Shaping a minibinder for cyanobacterial ClpS

A phenylalanine on a target helix, flanked by glutamates, is the most distinctive residue of this site on ClpS, the ATP-dependent Clp protease adapter protein from Cyanobacteriota. The binder is a helical minibinder of 89 residues. All structures and binding effects here are computed, not measured.

Target sequence: MSVETLEKRSTNRKLAPRYRVLLHNDDYNSMEYVVQVLMQTVPSITQPQAVSIMMEAHTNGMALVITCAQEHAEFYCETLKNHGLTSTIEPEE

Starting binder: NNYSAMAAFFTPEEAELLRESVERRIKRLRETLEKVKKGEMAIEDIEEFLELLRIMRNFMKAIGAEDLAKQLEDLVKKVEEFLKKRKAQ

Predicted starting complex, target first:
Amino acid sequence: MSVETLEKRSTNRKLAPRYRVLLHNDDYNSMEYVVQVLMQTVPSITQPQAVSIMMEAHTNGMALVITCAQEHAEFYCETLKNHGLTSTIEPEE
Amino acid sequence: NNYSAMAAFFTPEEAELLRESVERRIKRLRETLEKVKKGEMAIEDIEEFLELLRIMRNFMKAIGAEDLAKQLEDLVKKVEEFLKKRKAQ
Repeated sequence: MSVETLEKRSTNRKLAPRYRVLLHNDDYNSMEYVVQVLMQTVPSITQPQAVSIMMEAHTNGMALVITCAQEHAEFYCETLKNHGLTSTIEPEE
Repeated sequence: NNYSAMAAFFTPEEAELLRESVERRIKRLRETLEKVKKGEMAIEDIEEFLELLRIMRNFMKAIGAEDLAKQLEDLVKKVEEFLKKRKAQ
């Protein structure tokens, strides 16, 4: 068995299932607070992205925050809820 | 210190909930580390796992949960070492 063959076998695993983290509309917290919590909870989100997410949730009732592996999504969702926001997760597929 | 603003963001009750959340997850995080060590995860999934570990570690440091922060730091270092080896082939 060649080194090349061994390397290919070690990288053939399919990616883990992905989950959507959703933010729901919130009439109790200020828009500024919602943006702050999003940025603090999910470090990859920039301020323009957080504003867009907050505005979409406000306008449409729900917005996608991020899609990620299940453990990641569960942690984000729980942390958002701990800060008083309404959040759920759902499988991407 | 770098965690002062983060610590001020959590009430004592929020900090305890966050601590409990990480504590409940620690066994599963170690099981995921074993998958990393066995080469059972795609590189992209390992990178995402590492990001989660760093986030949890930083939260534990911010709220003063030193034992959990140390356990997460150990996991972070082990995943970093394996990821480095996978990429350096």

That phenylalanine is Phe75, and the starting binder surrounds it with Leu18, Val22 and Arg25 from helix 2 and Leu52, Met56 and Phe59 from helix 3. Binder arginines pair with the target's Glu71, Glu74 and Glu78. Each round modifies the current lead, the best design so far.

Round 1. V22I, in helix 2, is expected to hurt binding. Val22 rests against target Phe75, whereas the variant cannot be placed reliably on ClpS. The extra carbon may crowd the side chains around the ring.

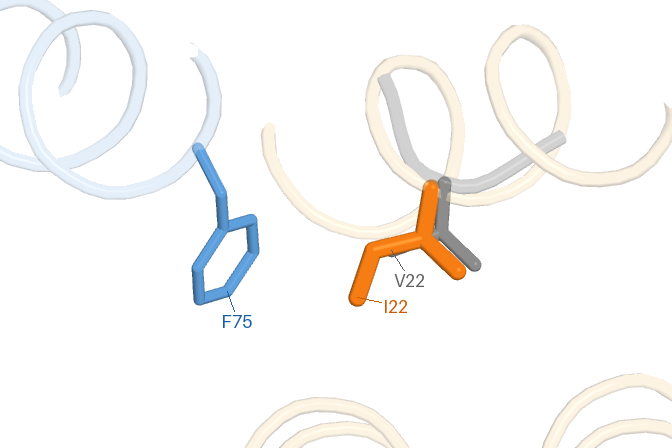
V22I beside target Phe75, with the old side chain in gray, the new one in orange and the target in blue. Dashes in these pictures mark polar contacts in a single prediction; the text goes by what most predictions agree on, which may be fewer bonds.

Round 2. With M60A, in helix 3, predicted binding is reduced. Met60 has no consistent target contact and the variant has no dependable bound model, so contacts do not explain the result.

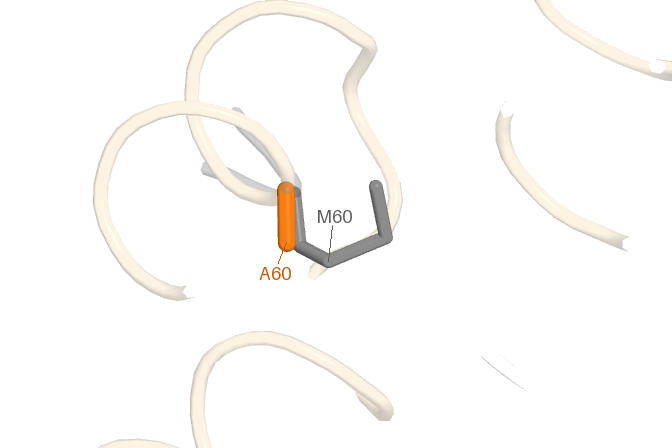
M60A overlaid on the earlier pose, with no target residue near enough to draw.

Round 3. L18Y, D45L and L52T together are predicted to destabilize the complex. Both leucines touch target Phe75, and Leu52 also meets Glu71 and His72, while binder Asp45 in helix 3 hydrogen-bonds to the backbone of target Ala16. The new arrangement is uncertain. A leucine side chain cannot make that bond and threonine offers less nonpolar surface than leucine, but no single change can be blamed.

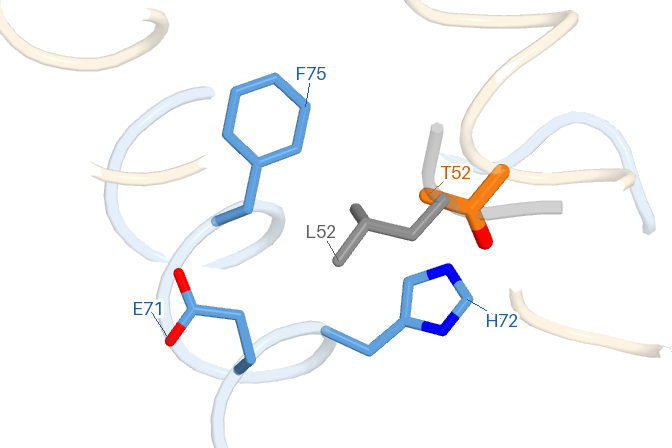
L52T overlaid on the earlier pose, with target Glu71, His72 and Phe75.

Round 4. R25H is expected to reduce affinity. Arg25 forms salt bridges with the target's Glu71, Glu74 and Glu78 while lying against Phe75. The variant finds no clear binding position, plausibly because histidine is shorter and mostly neutral.

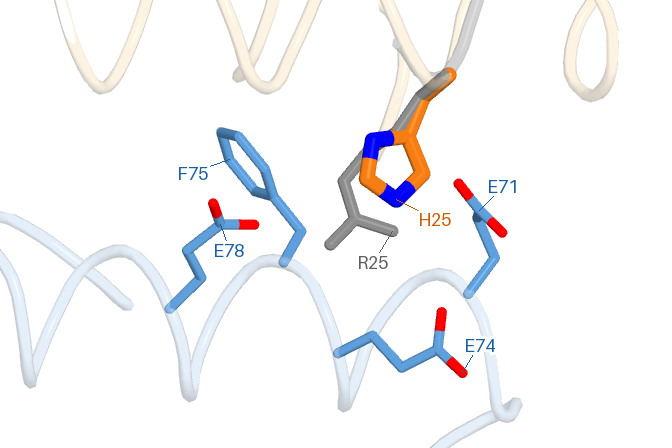
R25H overlaid on the earlier pose, with target Glu71, Glu74, Phe75 and Glu78.

Round 5. The predicted effect of F10L, in the loop after helix 1, is negative. Phe10 leans on target His83, and the leucine variant gives no trustworthy complex. A flat ring may suit the histidine better than a branched side chain does.

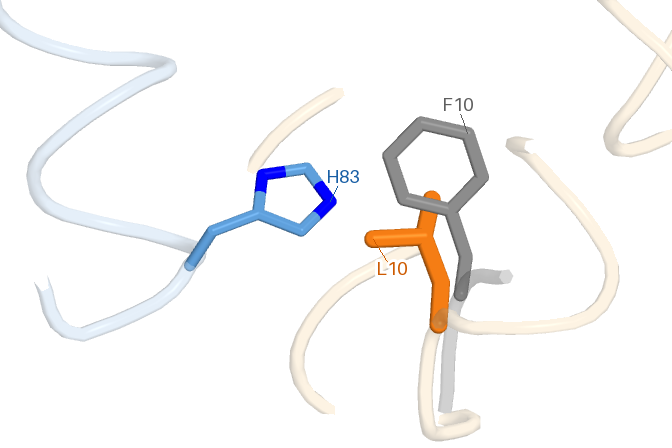
F10L overlaid on the earlier pose, next to target His83.

Round 6. F59M is expected to enhance affinity. Phe59 touches only Phe75 on the target, while methionine keeps that contact and also reaches Thr41. Its flexible chain probably fits between the two more easily than a rigid ring. This variant becomes the current lead.

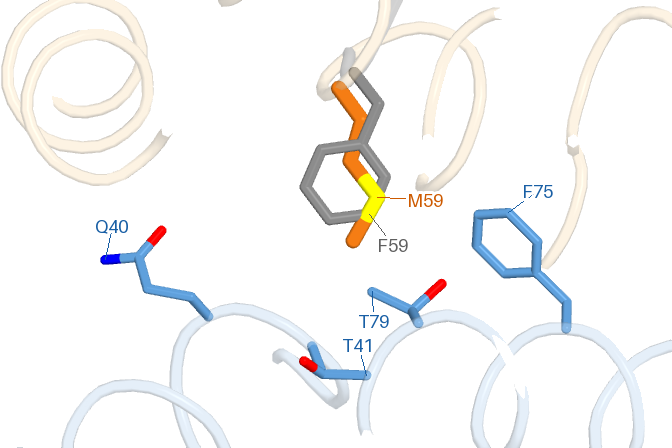
F59M among target Gln40, Thr41, Phe75 and Thr79.

Round 7. F49H, in helix 3, is predicted to destabilize the complex severely. Phe49 makes no persistent target contact, and the variant's placement is unresolved. Contacts offer no explanation, though a more polar ring could disturb the binder's own packing.

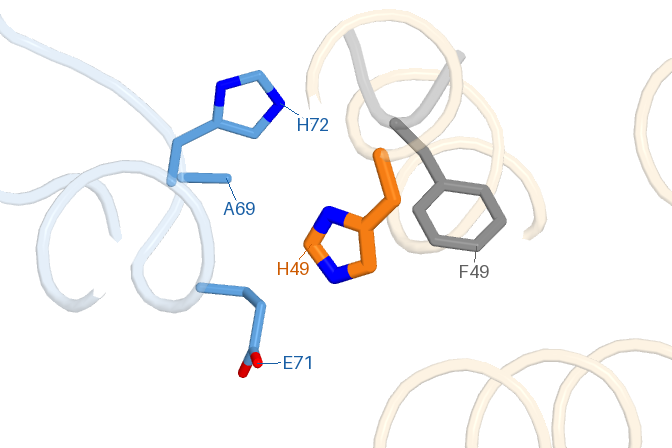
F49H near target Ala69, Glu71 and His72.

Round 8. Combining R25N, the loop change E40M and L52T greatly reduces predicted binding. In the current lead, Arg25 bridges the target's glutamates, Leu52 covers Glu71, His72 and Phe75, and Glu40 has no regular target partner. No reliable complex emerges. Losing arginine's charge and leucine's bulk is a likely cause, though their shares cannot be separated.

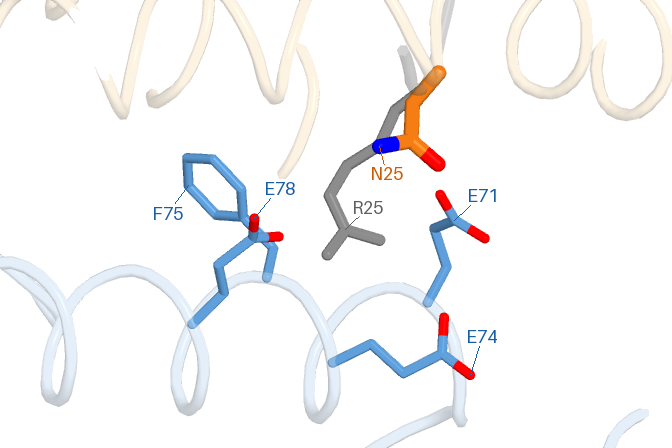
R25N overlaid on the earlier pose, with target Glu71, Glu74, Phe75 and Glu78.

Round 9. V22I, now alongside Met59, is again expected to hurt. This time isoleucine is modelled against target Phe75, just as valine is, so the contacts leave the penalty unexplained.

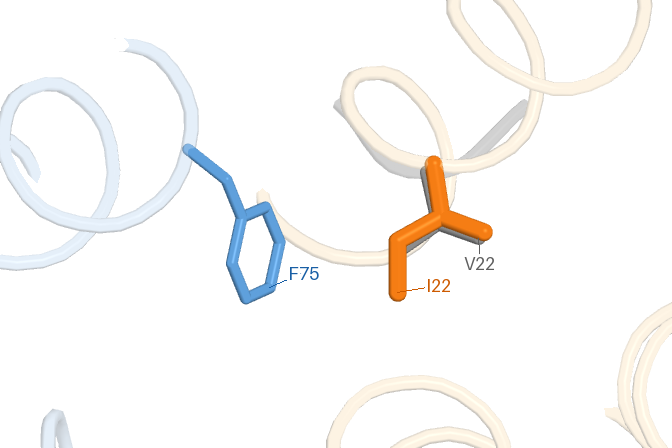
V22I next to target Phe75.

Round 10. D45S has a strongly negative predicted effect. Asp45 only grazes the target from Arg13 to Ala16 in the current lead, and the serine variant cannot be positioned with confidence. Such light contact hardly accounts for the drop, but attraction to target Arg13 and Lys14 may matter.

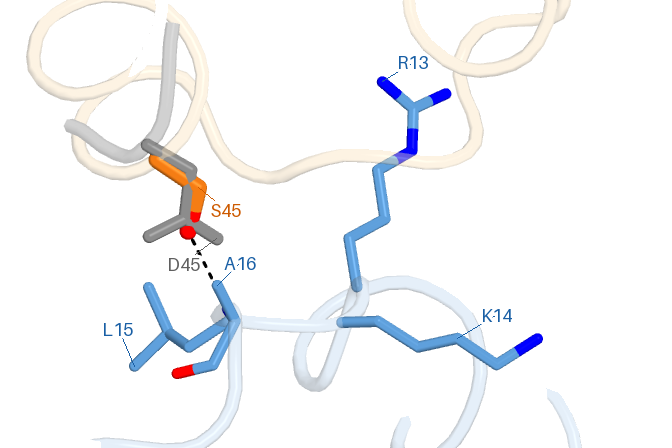
D45S alongside target Arg13, Lys14, Leu15 and Ala16.

Round 11. L17F in helix 2, with E51L and I55V in helix 3, is expected to reduce affinity sharply. Leu17 normally meets target Asn82, Glu51 meets His72, and Ile55 sits against Pro43 and Tyr76. The variant's contacts are uncertain. Added bulk at 17, lost charge at 51 or shorter reach at 55 could each contribute.

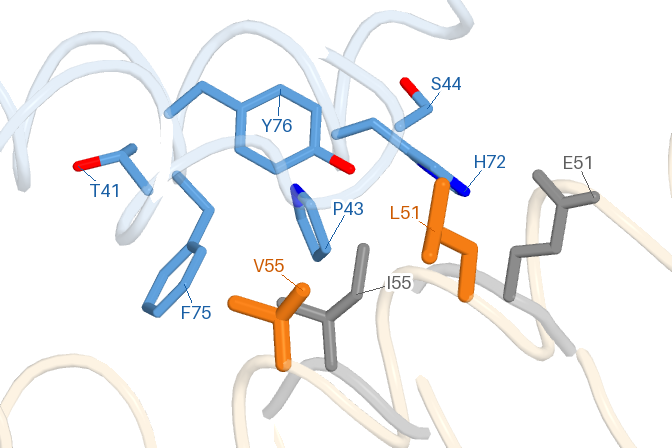
I55V and E51L with target residues including Pro43, His72, Phe75 and Tyr76.

Round 12. Predicted binding is reduced by I43Q, in helix 3. Neither side chain holds a contact with the target, so any cause is probably indirect, such as poorer hydrophobic packing within the binder.

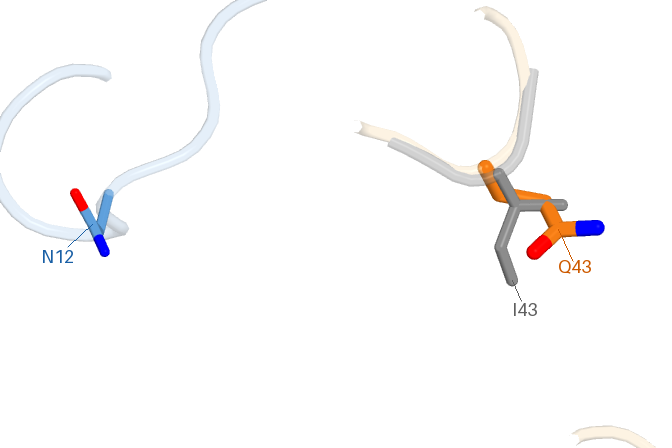
I43Q near target Asn12.

Round 13. F10Y is expected to help a great deal. Tyrosine lies against target His83 as phenylalanine does. It keeps the ring and adds a hydroxyl that may suit these polar surroundings, although no new hydrogen bond appears to explain so large a gain. The current lead now carries F10Y and F59M.

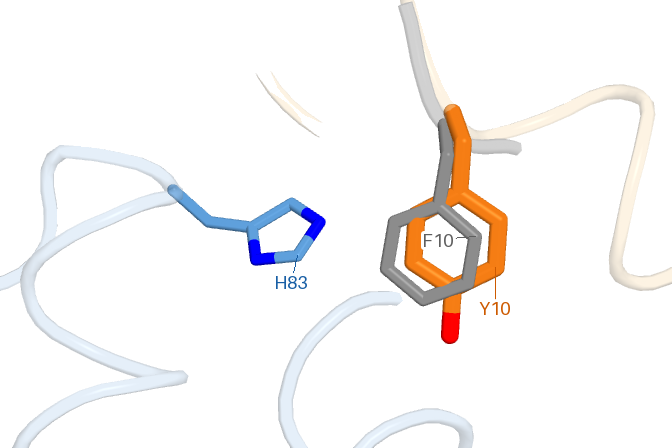
F10Y beside target His83.

Round 14. L18A leaves predicted binding essentially unchanged. Alanine gives up leucine's contact with target Phe75 and only brushes Asn82, while binder Met59 loses target Thr41. The other side chains around Phe75 may be enough to compensate. The current lead keeps Leu18.

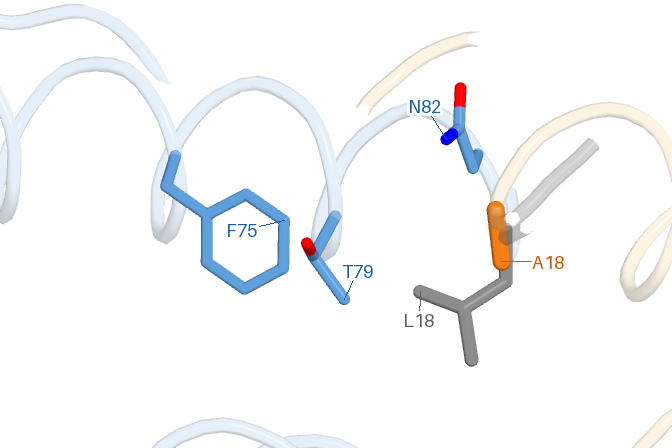
L18A with target Phe75, Thr79 and Asn82.

Round 15. E14T, V22I and M60A together are predicted to stabilize the complex. In helix 2, Thr14 keeps Glu14's contact with target His83 but drops its hydrogen bond to Tyr33. Ile22 only skims target Phe75, where valine sat against it, and position 60 still has no lasting target contact. It is tempting to credit E14T, since the other two are unfavorable alone in earlier designs, but it is never isolated and the background has changed. All three pass into the current lead.

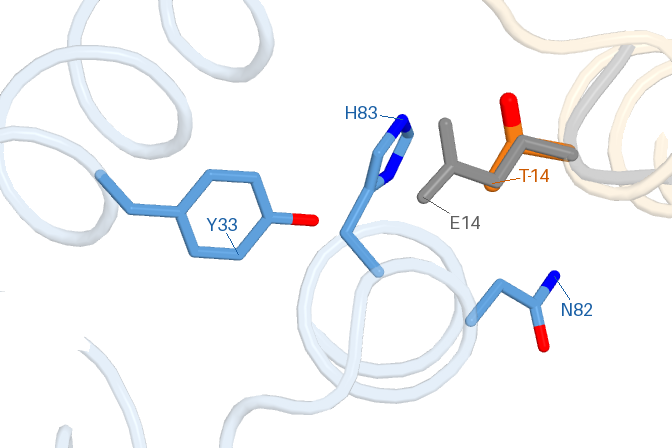
E14T with target Tyr33, Asn82 and His83.

Round 16. The predicted effect of L18F is negative. The side chain leaves target Phe75 for Thr79, Asn82 and His83. Binder Phe9 and Ser21 gain packing against target Tyr33 and Glu78, but Thr14 loses His83 and Met59 loses Thr41. Since alanine is tolerated here, excess bulk is a likelier cause than the missing Phe75 contact.

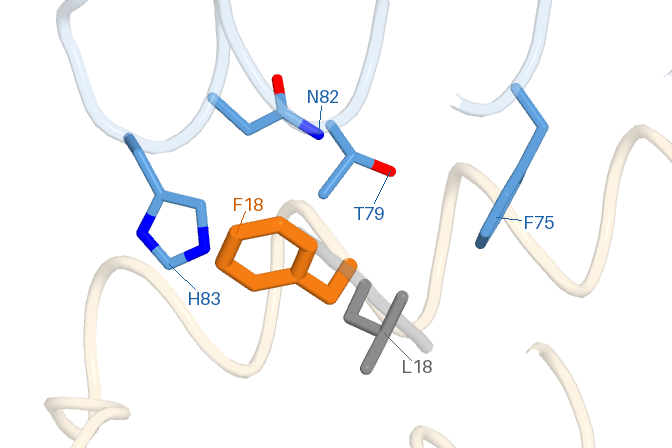
L18F among target Phe75, Thr79, Asn82 and His83.

Round 17. L18P, E48N and L52K are expected to hurt badly as a set. Glu48, in helix 3, forms a salt bridge with target Arg18, hydrogen-bonds to the Ala69 backbone and touches Cys68 and His72, while both leucines contact Phe75. The variant has no convincing bound arrangement. Each change is suspect: proline can disrupt helix 2, asparagine lacks the charge, and lysine puts a charge into a packed position.

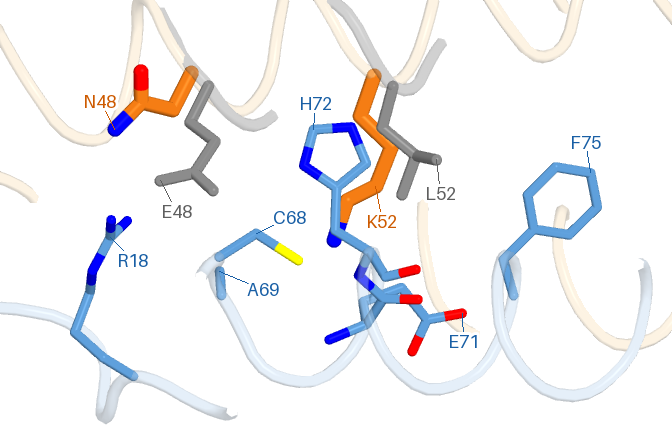
E48N and L52K overlaid on the earlier pose, with target Arg18, Cys68, Ala69, Glu71, His72 and Phe75.

Round 18. With Y10Q, L17Q and E48L, predicted binding is greatly reduced. Gln10 trades ring packing for a hydrogen bond to target His83, and Gln17 scarcely reaches Asn82. Leu48 keeps target His72 but loses Arg18, Cys68 and Ala69. Nearby, binder Phe9 shifts from target Val37 and His83 to Tyr33, Leu18 moves from Phe75 to Thr79, and Met6 picks up Gln40. The new contacts apparently cannot replace the old ones, though no one change is isolated.

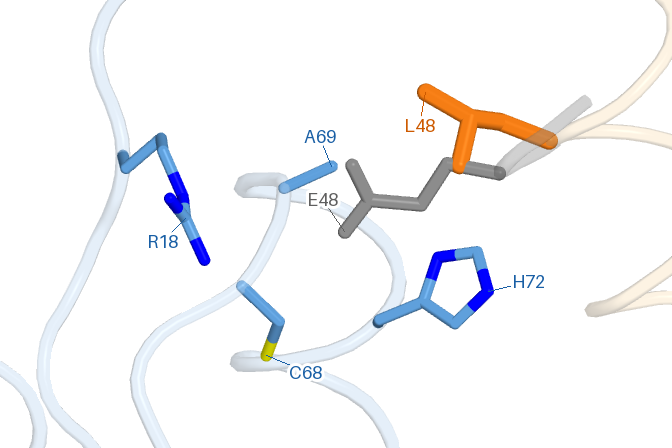
E48L with target Arg18, Cys68, Ala69 and His72.

The best design overall comes from round 15. It carries F10Y, E14T, V22I, F59M and M60A, and its predicted binding is much improved over the start, with a confidently modelled interface.

Final binder: NNYSAMAAFYTPETAELLRESIERRIKRLRETLEKVKKGEMAIEDIEEFLELLRIMRNMAKAIGAEDLAKQLEDLVKKVEEFLKKRKAQ

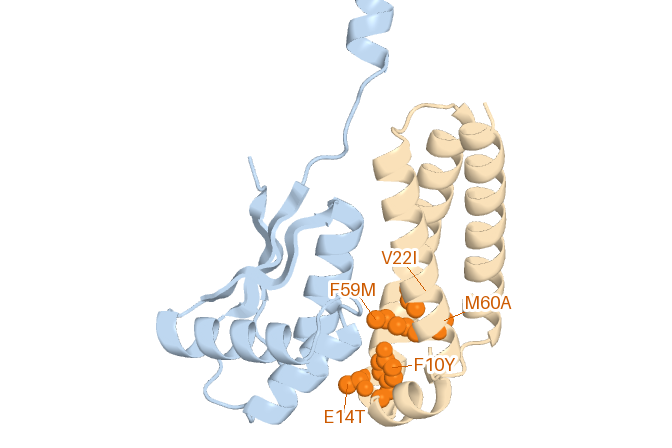
The final complex, with the target in pale blue, the binder in pale orange and side chains that differ from the start as orange spheres.

For this target, the predictions favor nonpolar cover around Phe75, supplied by binder Leu18, Leu52, Met56 and a flexible Met59, with Ile55 against target Pro43 and Tyr76. Beside that patch they favor long, complementary charges: binder Arg24, Arg25 and Arg28 facing the target's glutamates, and Glu48 facing target Arg18. Aspartate is preferred to serine at binder position 45. Target His83 is met by binder Phe9, Thr14 and an aromatic residue at 10, where tyrosine does best among those tried.

The predictions argue against a large ring at binder position 18, a short neutral residue at 25, and polar replacements for Ile43 or Phe49, even though those two make no steady target contact. Polar residues at 52 and loss of the charge at 48 also look unfavorable, although that evidence comes only from combined changes.